An arginine on one of the target's helices marks this site, its long charged side chain lying near a group of leucines. The target is a 4a-hydroxytetrahydrobiopterin dehydratase from Candidatus Amesbacteria, and the binder is a nanobody.

Target sequence: MVDDWKPEKGKLVRELILEDFDAAVKLVNRIAVIAGELDHHPDIRIYDYKKLRIELYSHKEKRVTEKDWELAQRIEELLQFNGGQVKA

Starting nanobody: QVQLQESGGGLVQAGSSLRLACAATGSLLSLGLVGWYRQAPGKQRGMVAIINSRGRTNYADSVKGRFTISRDNAKNTVYLQMNSLKPEDTATYYCHAEEFTRYGNTVEIYEYWGQGTQVTVSS

Modelled complex:
Amino acid sequence: MVDDWKPEKGKLVRELILEDFDAAVKLVNRIAVIAGELDHHPDIRIYDYKKLRIELYSHKEKRVTEKDWELAQRIEELLQFNGGQVKA
Amino acid sequence: QVQLQESGGGLVQAGSSLRLACAATGSLLSLGLVGWYRQAPGKQRGMVAIINSRGRTNYADSVKGRFTISRDNAKNTVYLQMNSLKPEDTATYYCHAEEFTRYGNTVEIYEYWGQGTQVTVSS
């Protein structure tokens, strides 16, 4: 949900926890495709093995812009809610 | 559990068309990214075409303008229309799906592969 993006020091921030480093890298690669489509790129950090921090900010405008919110929405669209299926 | 089953492969002459289908058990609507990969003998498996849940597509450069991926959620099936086939398109074609599922702030990846269908293009 875009509601889960929080302002921190003038940027939009999303913190996620993946199951391992490879999973985090895979999600980053999918985010990279979206960023290329929008020609607007996040700051991304994988840390603590499986944590992913995404920061959105428009350096040219020196603020959070509509492009940042569009990117946030597109990233959240990658993430499906659990539809009641049991994990394997 | 999602299972993927490919169909539509075969032996054809260069210049011909084929349409591959990938039928899923379960709902394709729950899958974020579905696509086709291929692997020729002695080569690495590579992306051919992918389509996301919003219908946005991405293609390998070698197939742009010749192949079209499409998604029919009502039939729970993803298609690869392959036109103007060339001998270099010869490969085993695999259906692939992935899903990033969110539980609070935890995200898990689920990946699914089909068994593959052979496409052979003779000159």
């Amino acid at each position: 949900m875009v509601d889960d993006w929080k302002p921190e020091k003038g940027k939009l921030v999303r913190e996620l926890i993946l199951e391992d480093f490879d999973a985090a890298v895979k999600l980053v690669n999918r985010i990279a495709v979206i960023a290329g489509e929008l020609d607007h790129h996040p700051d991304i950090r994988i840390y603590d093995y499986k944590k992913l921090r995404i920061e959105l900010y428009s350096h040219k405008e020196k603020r959070v812009t509509e492009k940042d919110w569009e990117l946030a929405q597109r990233i959240e669209e990658l993430l499906q809610f659990n539809g009641g299926q049991v994990k394997a | 559990q999602v299972q993927l089953q490919e169909s539509g492969g075969g032996l054809v002459q260069a210049g011909s068309s084929l349409r591959l289908a990938c039928a899923a058990t379960g709902s394709l609507l729950s899958l974020g990214l579905v696509g086709w990969y291929r692997q020729a003998p002695g080569k690495q498996r590579g992306m051919v075409a992918i389509i996301n849940s919003r219908g946005r597509t991405n293609y390998a450069d070698s197939v742009k303008g010749r192949f079209t991926i499409s998604r029919d959620n009502a039939k729970n099936t993803v298609y690869l229309q392959m036109n103007s086939l060339k001998p270099e398109d010869t490969a085993t074609y695999y259906c692939h799906a992935e899903e990033f599922t969110r539980y609070g702030n935890t995200v898990e990846i689920y990946e699914y592969w089909g068994q593959g269908t052979q496409v052979t293009v003779s000159s």

Every structure and outcome here is a computed prediction, with no measured affinity behind it. Numbering runs sequentially along each chain, not by an antibody scheme. Changes are always in the binder, and the residues they contact are the target's. Each variant is compared with the parent, the best design so far.

## Position 107

In CDR3, V107 rests against the target's L16, L18 and L79 and forms a backbone hydrogen bond with I17. What does V107→I do?

It is predicted to diminish binding and is dropped. The variant has no reliable modelled placement, so one can only suspect that the leucines leave little room for an extra carbon.

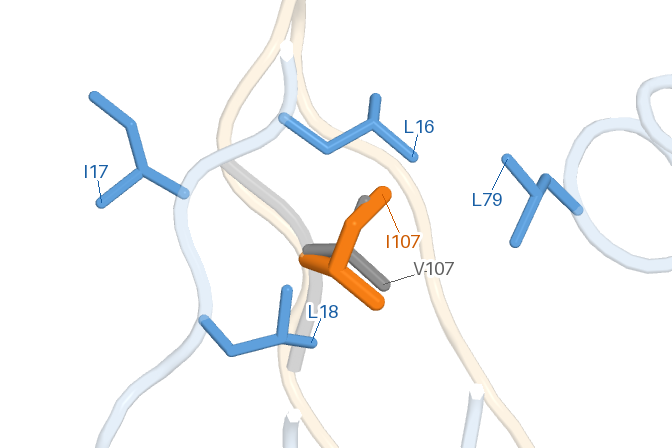
V107→I by target L16, I17, L18 and L79, with the old side chain gray, the new one orange and target residues blue. These views use one predicted model apiece and draw its polar contacts as dashes; the text goes by what most predictions agree on, which may be fewer bonds.

## Position 106

Next door, T106 only grazes the target's I17. How does T106→N fare?

Predicted binding is essentially unchanged, and the parent stays. Asparagine grazes I17 too, suggesting that little depends on this side chain.

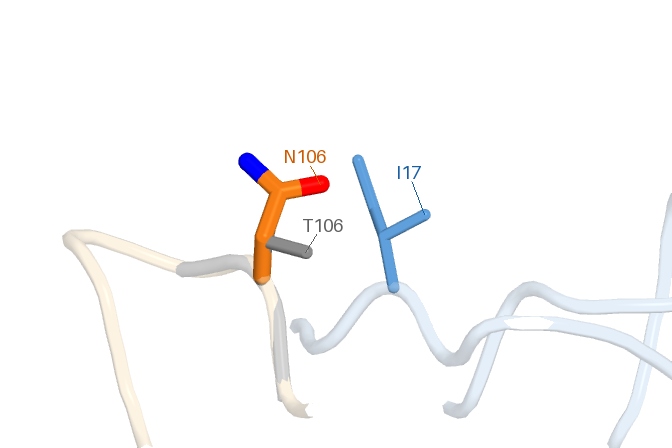
T106→N beside target I17.

## Position 108

E108 in CDR3 forms a salt bridge with the target's K87. What follows from reversing its charge with E108→R?

The modelled interface improves, and this becomes the parent. R108 lies against V86 and E19 and forms a salt bridge with the latter. With both charges available nearby, the long arginine may simply reach a better partner.

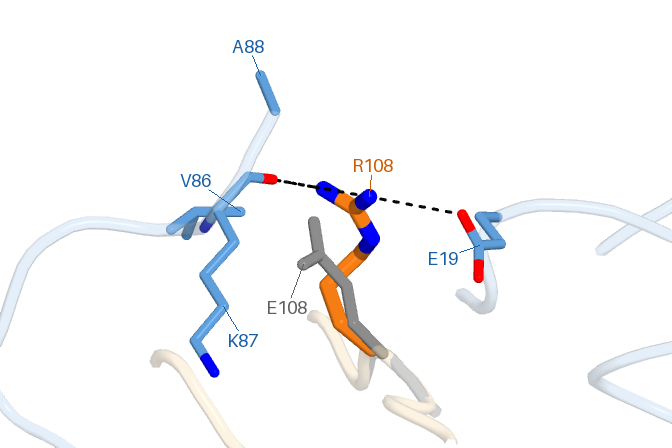
E108→R among target E19, V86, K87 and A88.

## Position 110

Y110 in CDR3 leans on the target's K87 and hydrogen-bonds to its backbone. Does Y110→W matter?

The change is computed to be neutral and is not kept. Tryptophan holds no lasting contact, so the tyrosine's hold on K87 seems dispensable.

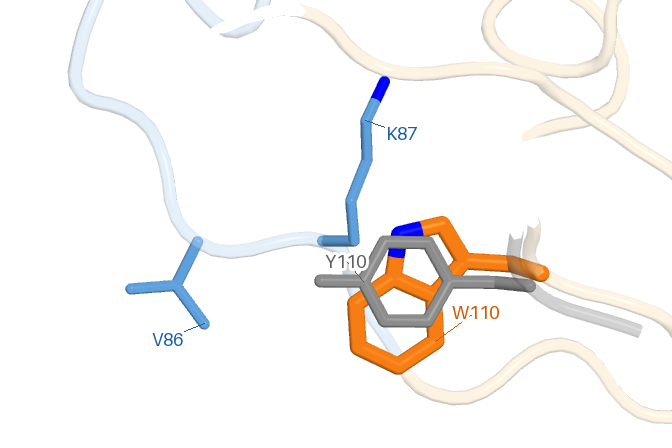
Y110→W near target V86 and K87.

## Positions 56 and 100

R56 in CDR2 forms a salt bridge with the target's E37, while F100 in CDR3 sits against K26, L27 and R30. What comes of R56→A + F100→W?

This variant is expected to be a stronger binder, and both changes carry forward. A56 hardly reaches E37, but W100 keeps those helix contacts and extends to L78 and L79. The larger ring plausibly covers more hydrophobic surface, though neither change is tested alone.

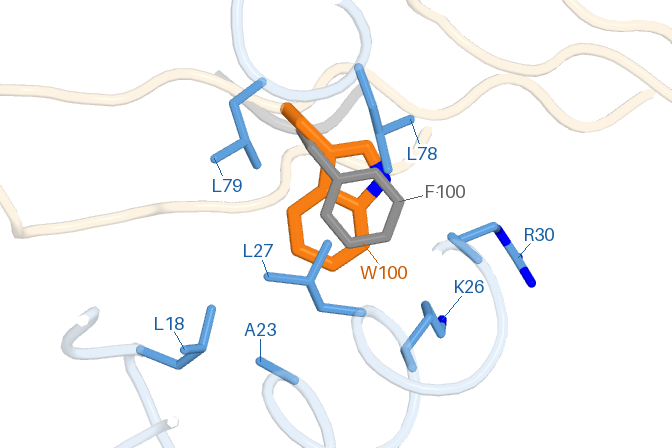
F100→W among target K26, L27, R30, L78 and L79.

## Positions 106 and 111

T106 still skims the target's I17, and E111 in CDR3 pairs with K26. What is the effect of T106→Y + E111→D?

The modelled interface is no better or worse, so the parent stands. Y106 settles against I17, and the shorter D111 keeps the salt bridge. Either acid appears able to serve K26.

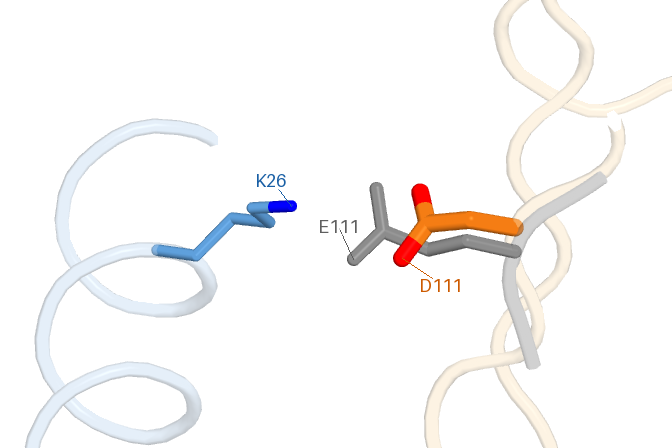
E111→D opposite target K26.

## Positions 52, 58 and 106

In CDR2, N52 brushes the target's E37 and N58 has no regular partner, while T106 in CDR3 brushes I17. How does N52→T + N58→K + T106→E compare?

It is predicted to boost binding and becomes the parent. K58 now lies on V33, T52 grazes R74 and E106 grazes I17, while the binder's R108 loses its salt bridge to E19. These modest shifts do not clearly explain the gain.

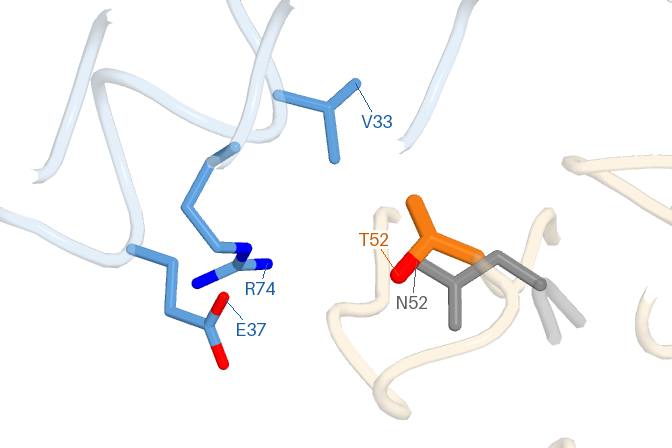
N52→T near target V33, E37 and R74.

## Positions 56 and 100 again

A56 now touches the target's E37, and W100 spans K26, L27, R30, L78 and L79. What happens with A56→V + W100→T?

The pair is computed to be strongly unfavorable and is discarded. V56 adds contact with V33, but T100 retains only L79, plus a hydrogen bond to R30. Losing the ring is the likely cause, although the valine may contribute.

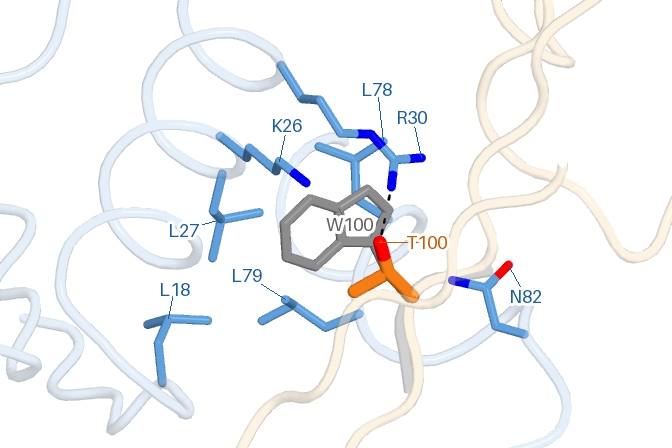
W100→T among target K26, L27, R30, L78 and L79.

## Positions 30, 33, 54 and 104

In CDR1, S30 grazes the target's F81 and L33 rests on R30. R54 in CDR2 lies against R74 and pairs with E77, and G104 in CDR3 skims R14. What does S30→T + L33→R + R54→Y + G104→V produce?

A much weaker binder is expected, so the parent remains. The nanobody shifts, leaving R33 on F81, Y54 just reaching Q80, and T30 and V104 without partners. Repulsion from the target's R30 and loss of the E77 salt bridge are plausible causes that cannot be separated here.

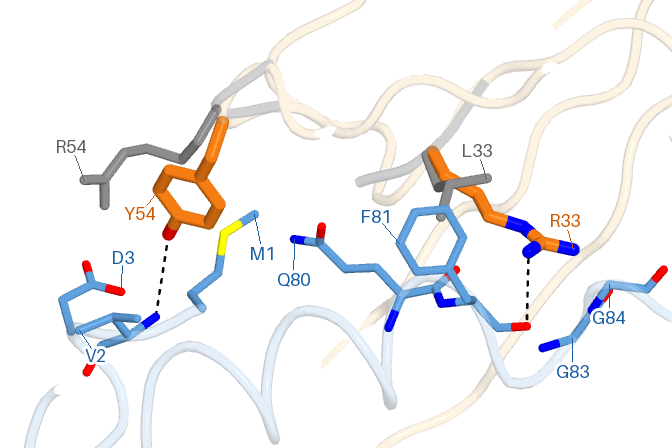
L33→R + R54→Y near target Q80 and F81, with the old binder laid onto the new pose.

## Position 107 again

V107 still sits among the target's L16, L18 and L79. How does the similarly shaped but polar V107→T do?

The modelled interface deteriorates, and valine stays. T107 keeps the I17 backbone bond but, of the leucines, touches only L18. The binder's N105 also loses its hydrogen bonds to R14 and I17. A hydroxyl probably suits this greasy patch poorly.

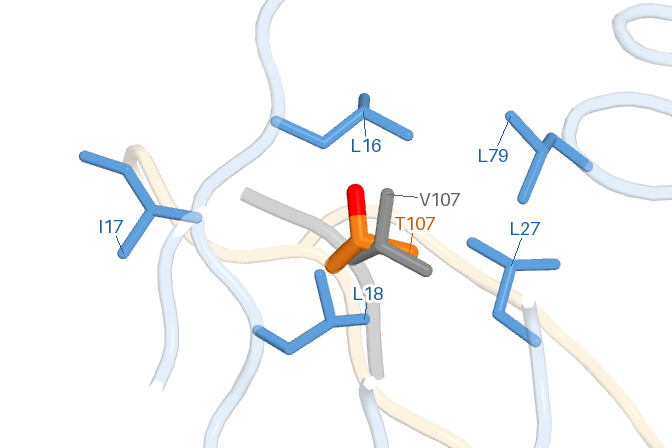
V107→T by target L16, I17, L18 and L79.

## Positions 107 and 112

V107 has the same leucine neighbors, while Y112 in CDR3 makes no consistent contact. What about V107→F + Y112→R?

Binding is predicted to diminish, and neither change is kept. F107 touches L16 and L79 but loses L18, R112 finds no partner, and the binder's R102 loses its salt bridges to D4 and E76. Together with the isoleucine and threonine results, this suggests a spot sized for valine, though R112 may play a part.

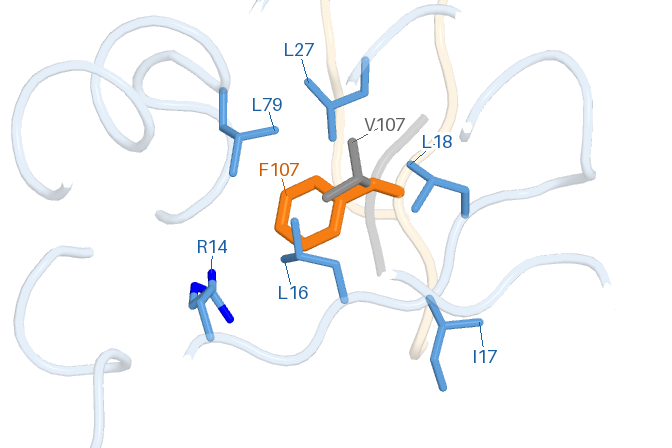
V107→F among target L16, I17, L18 and L79.

## Positions 98 and 109

In CDR3, E98 forms a salt bridge with the target's R30, and I109 lies on K26 while its backbone bonds to E19. Where does E98→V + I109→T lead?

The modelled interface deteriorates sharply, and the variant is set aside. The binder moves, V98 holds no contact, and T109 gains a hydrogen bond to E19 but leaves K26. Depriving R30 of its acidic partner may be part of the cost.

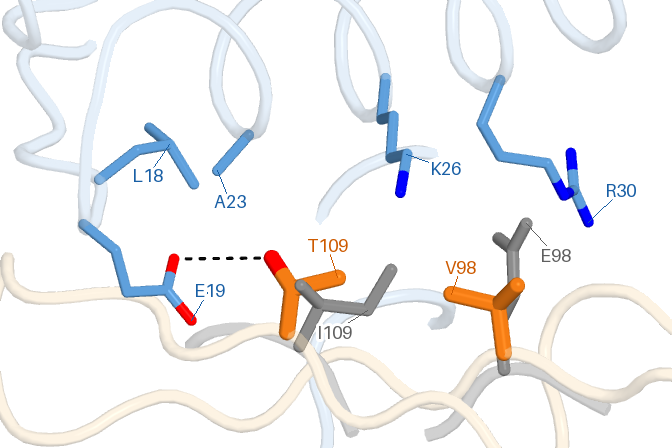
E98→V + I109→T near target E19, K26 and R30.

## Positions 32, 34, 53 and 102

G32 and V34 in CDR1 and S53 in CDR2 have no stable contacts. R102 in CDR3 pairs with the target's D4 and E76 and touches L79, close to the like-charged R14. What results from G32→S + V34→M + S53→N + R102→K?

The set is computed to be favorable and becomes the parent. S32 and N53 hydrogen-bond to the backbones of L78 and E77 respectively, while M34 makes no contact. K102 gives up D4 but keeps E76 and L79. The new bonds may secure the end of that helix, though no single change can be credited.

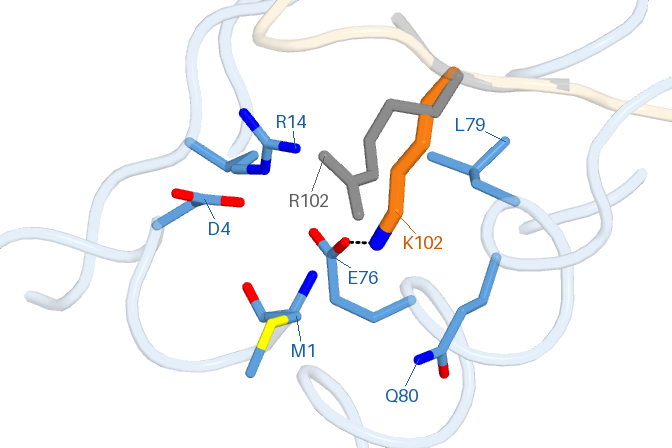
R102→K among target D4, R14, E76 and L79.

## Positions 28, 53 and 98

L28 in CDR1 has no settled partner, N53 bonds to the backbone of the target's E77, and E98 pairs with R30. How does L28→Y + N53→L + E98→Y fare?

It is expected to be a far weaker binder and is dropped. No trustworthy pose emerges, so the cause is uncertain. Leucine cannot make asparagine's side-chain hydrogen bond, and R30 again loses its acid.

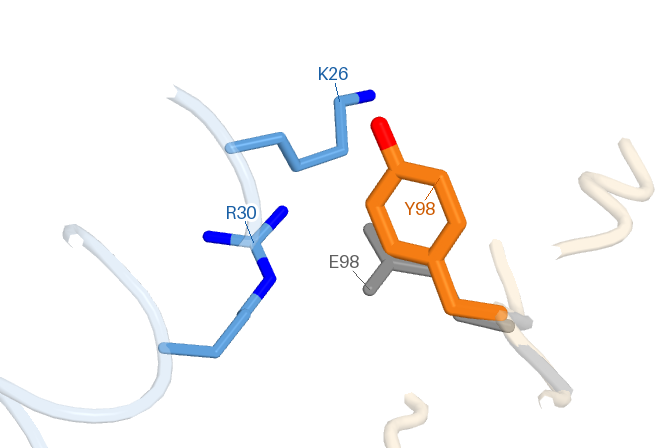
E98→Y near target K26 and R30, with the variant laid onto the earlier design's pose.

## Position 99

E99 in CDR3 touched the target's Q80 at the start but has no persistent contact in the parent. What does E99→L do?

The change is predicted to boost binding and is kept. L99 nestles against Q80 and V86, while the binder's L28 gains contact with Q85, and L29 with Q80 and Q85. Replacing an unpaired charge with a hydrophobic group probably lets this target loop settle against the binder.

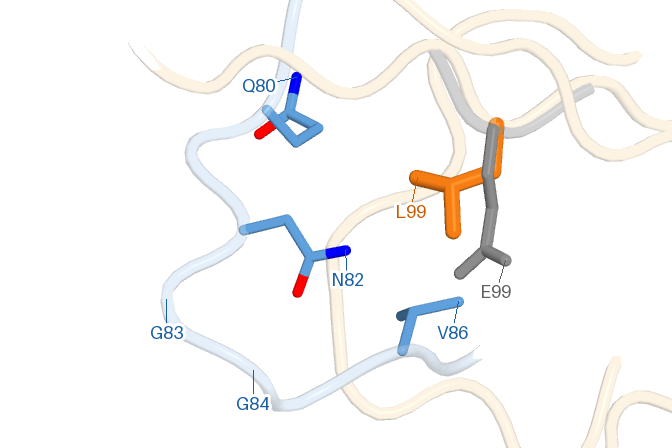
E99→L by target Q80, N82 and V86.

## Position 100

W100 lies against the target's K26, L27, R30 and L79, with a backbone bond to Q80. What is the effect of W100→R?

It is computed to be highly unfavorable, and tryptophan stays. R100 keeps L27, L79 and the backbone bond, but no longer rests on K26 or R30, and its charge sits near that of R30. Repulsion and the missing ring probably both count.

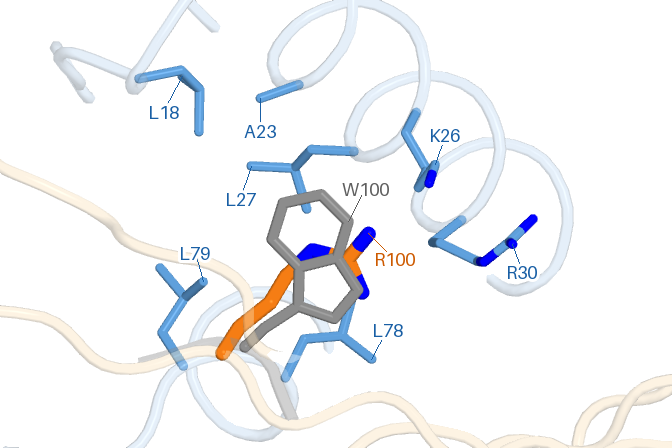
W100→R among target K26, L27, R30 and L79.

## What the predictions favor

The best design is the parent produced by E99→L. Its modelled interface is confident, and it is expected to be a much stronger binder than the start. It carries G32→S + V34→M + N52→T + S53→N + R56→A + N58→K + E99→L + F100→W + R102→K + T106→E + E108→R.

Final sequence: QVQLQESGGGLVQAGSSLRLACAATGSLLSLSLMGWYRQAPGKQRGMVAIITNRGATKYADSVKGRFTISRDNAKNTVYLQMNSLKPEDTATYYCHAELWTKYGNEVRIYEYWGQGTQVTVSS

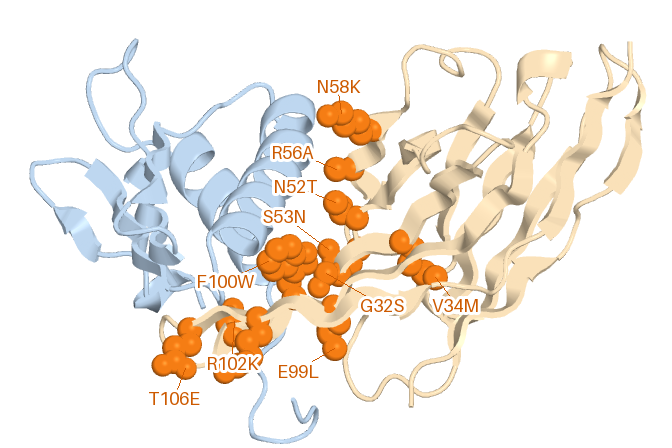
The whole final complex, with the target pale blue, the binder pale orange and side chains that differ from the start as orange spheres.

CDR3 carries most of the interface. The predictions favor a large aromatic at binder position 100, over the target's L27, L79 and the stems of K26 and R30. They also favor valine at 107 among the target's leucines, leucine at 99 against Q80 and V86, and arginine at 108 near E19.

Less firmly, since the evidence comes from combined changes, they favor an acid at 98 for the target's R30, either acid at 111 for K26, and basic residues at 54 and 102 for E77 and E76. Small hydrogen-bonding side chains at 32 and 53 suit the backbone of L78 and E77. Binder positions 106 and 110 appear tolerant.

The predictions argue against a larger or polar residue at 107, a small or positive one at 100, and changes that remove the acid from the target's R30 or put another positive charge beside it.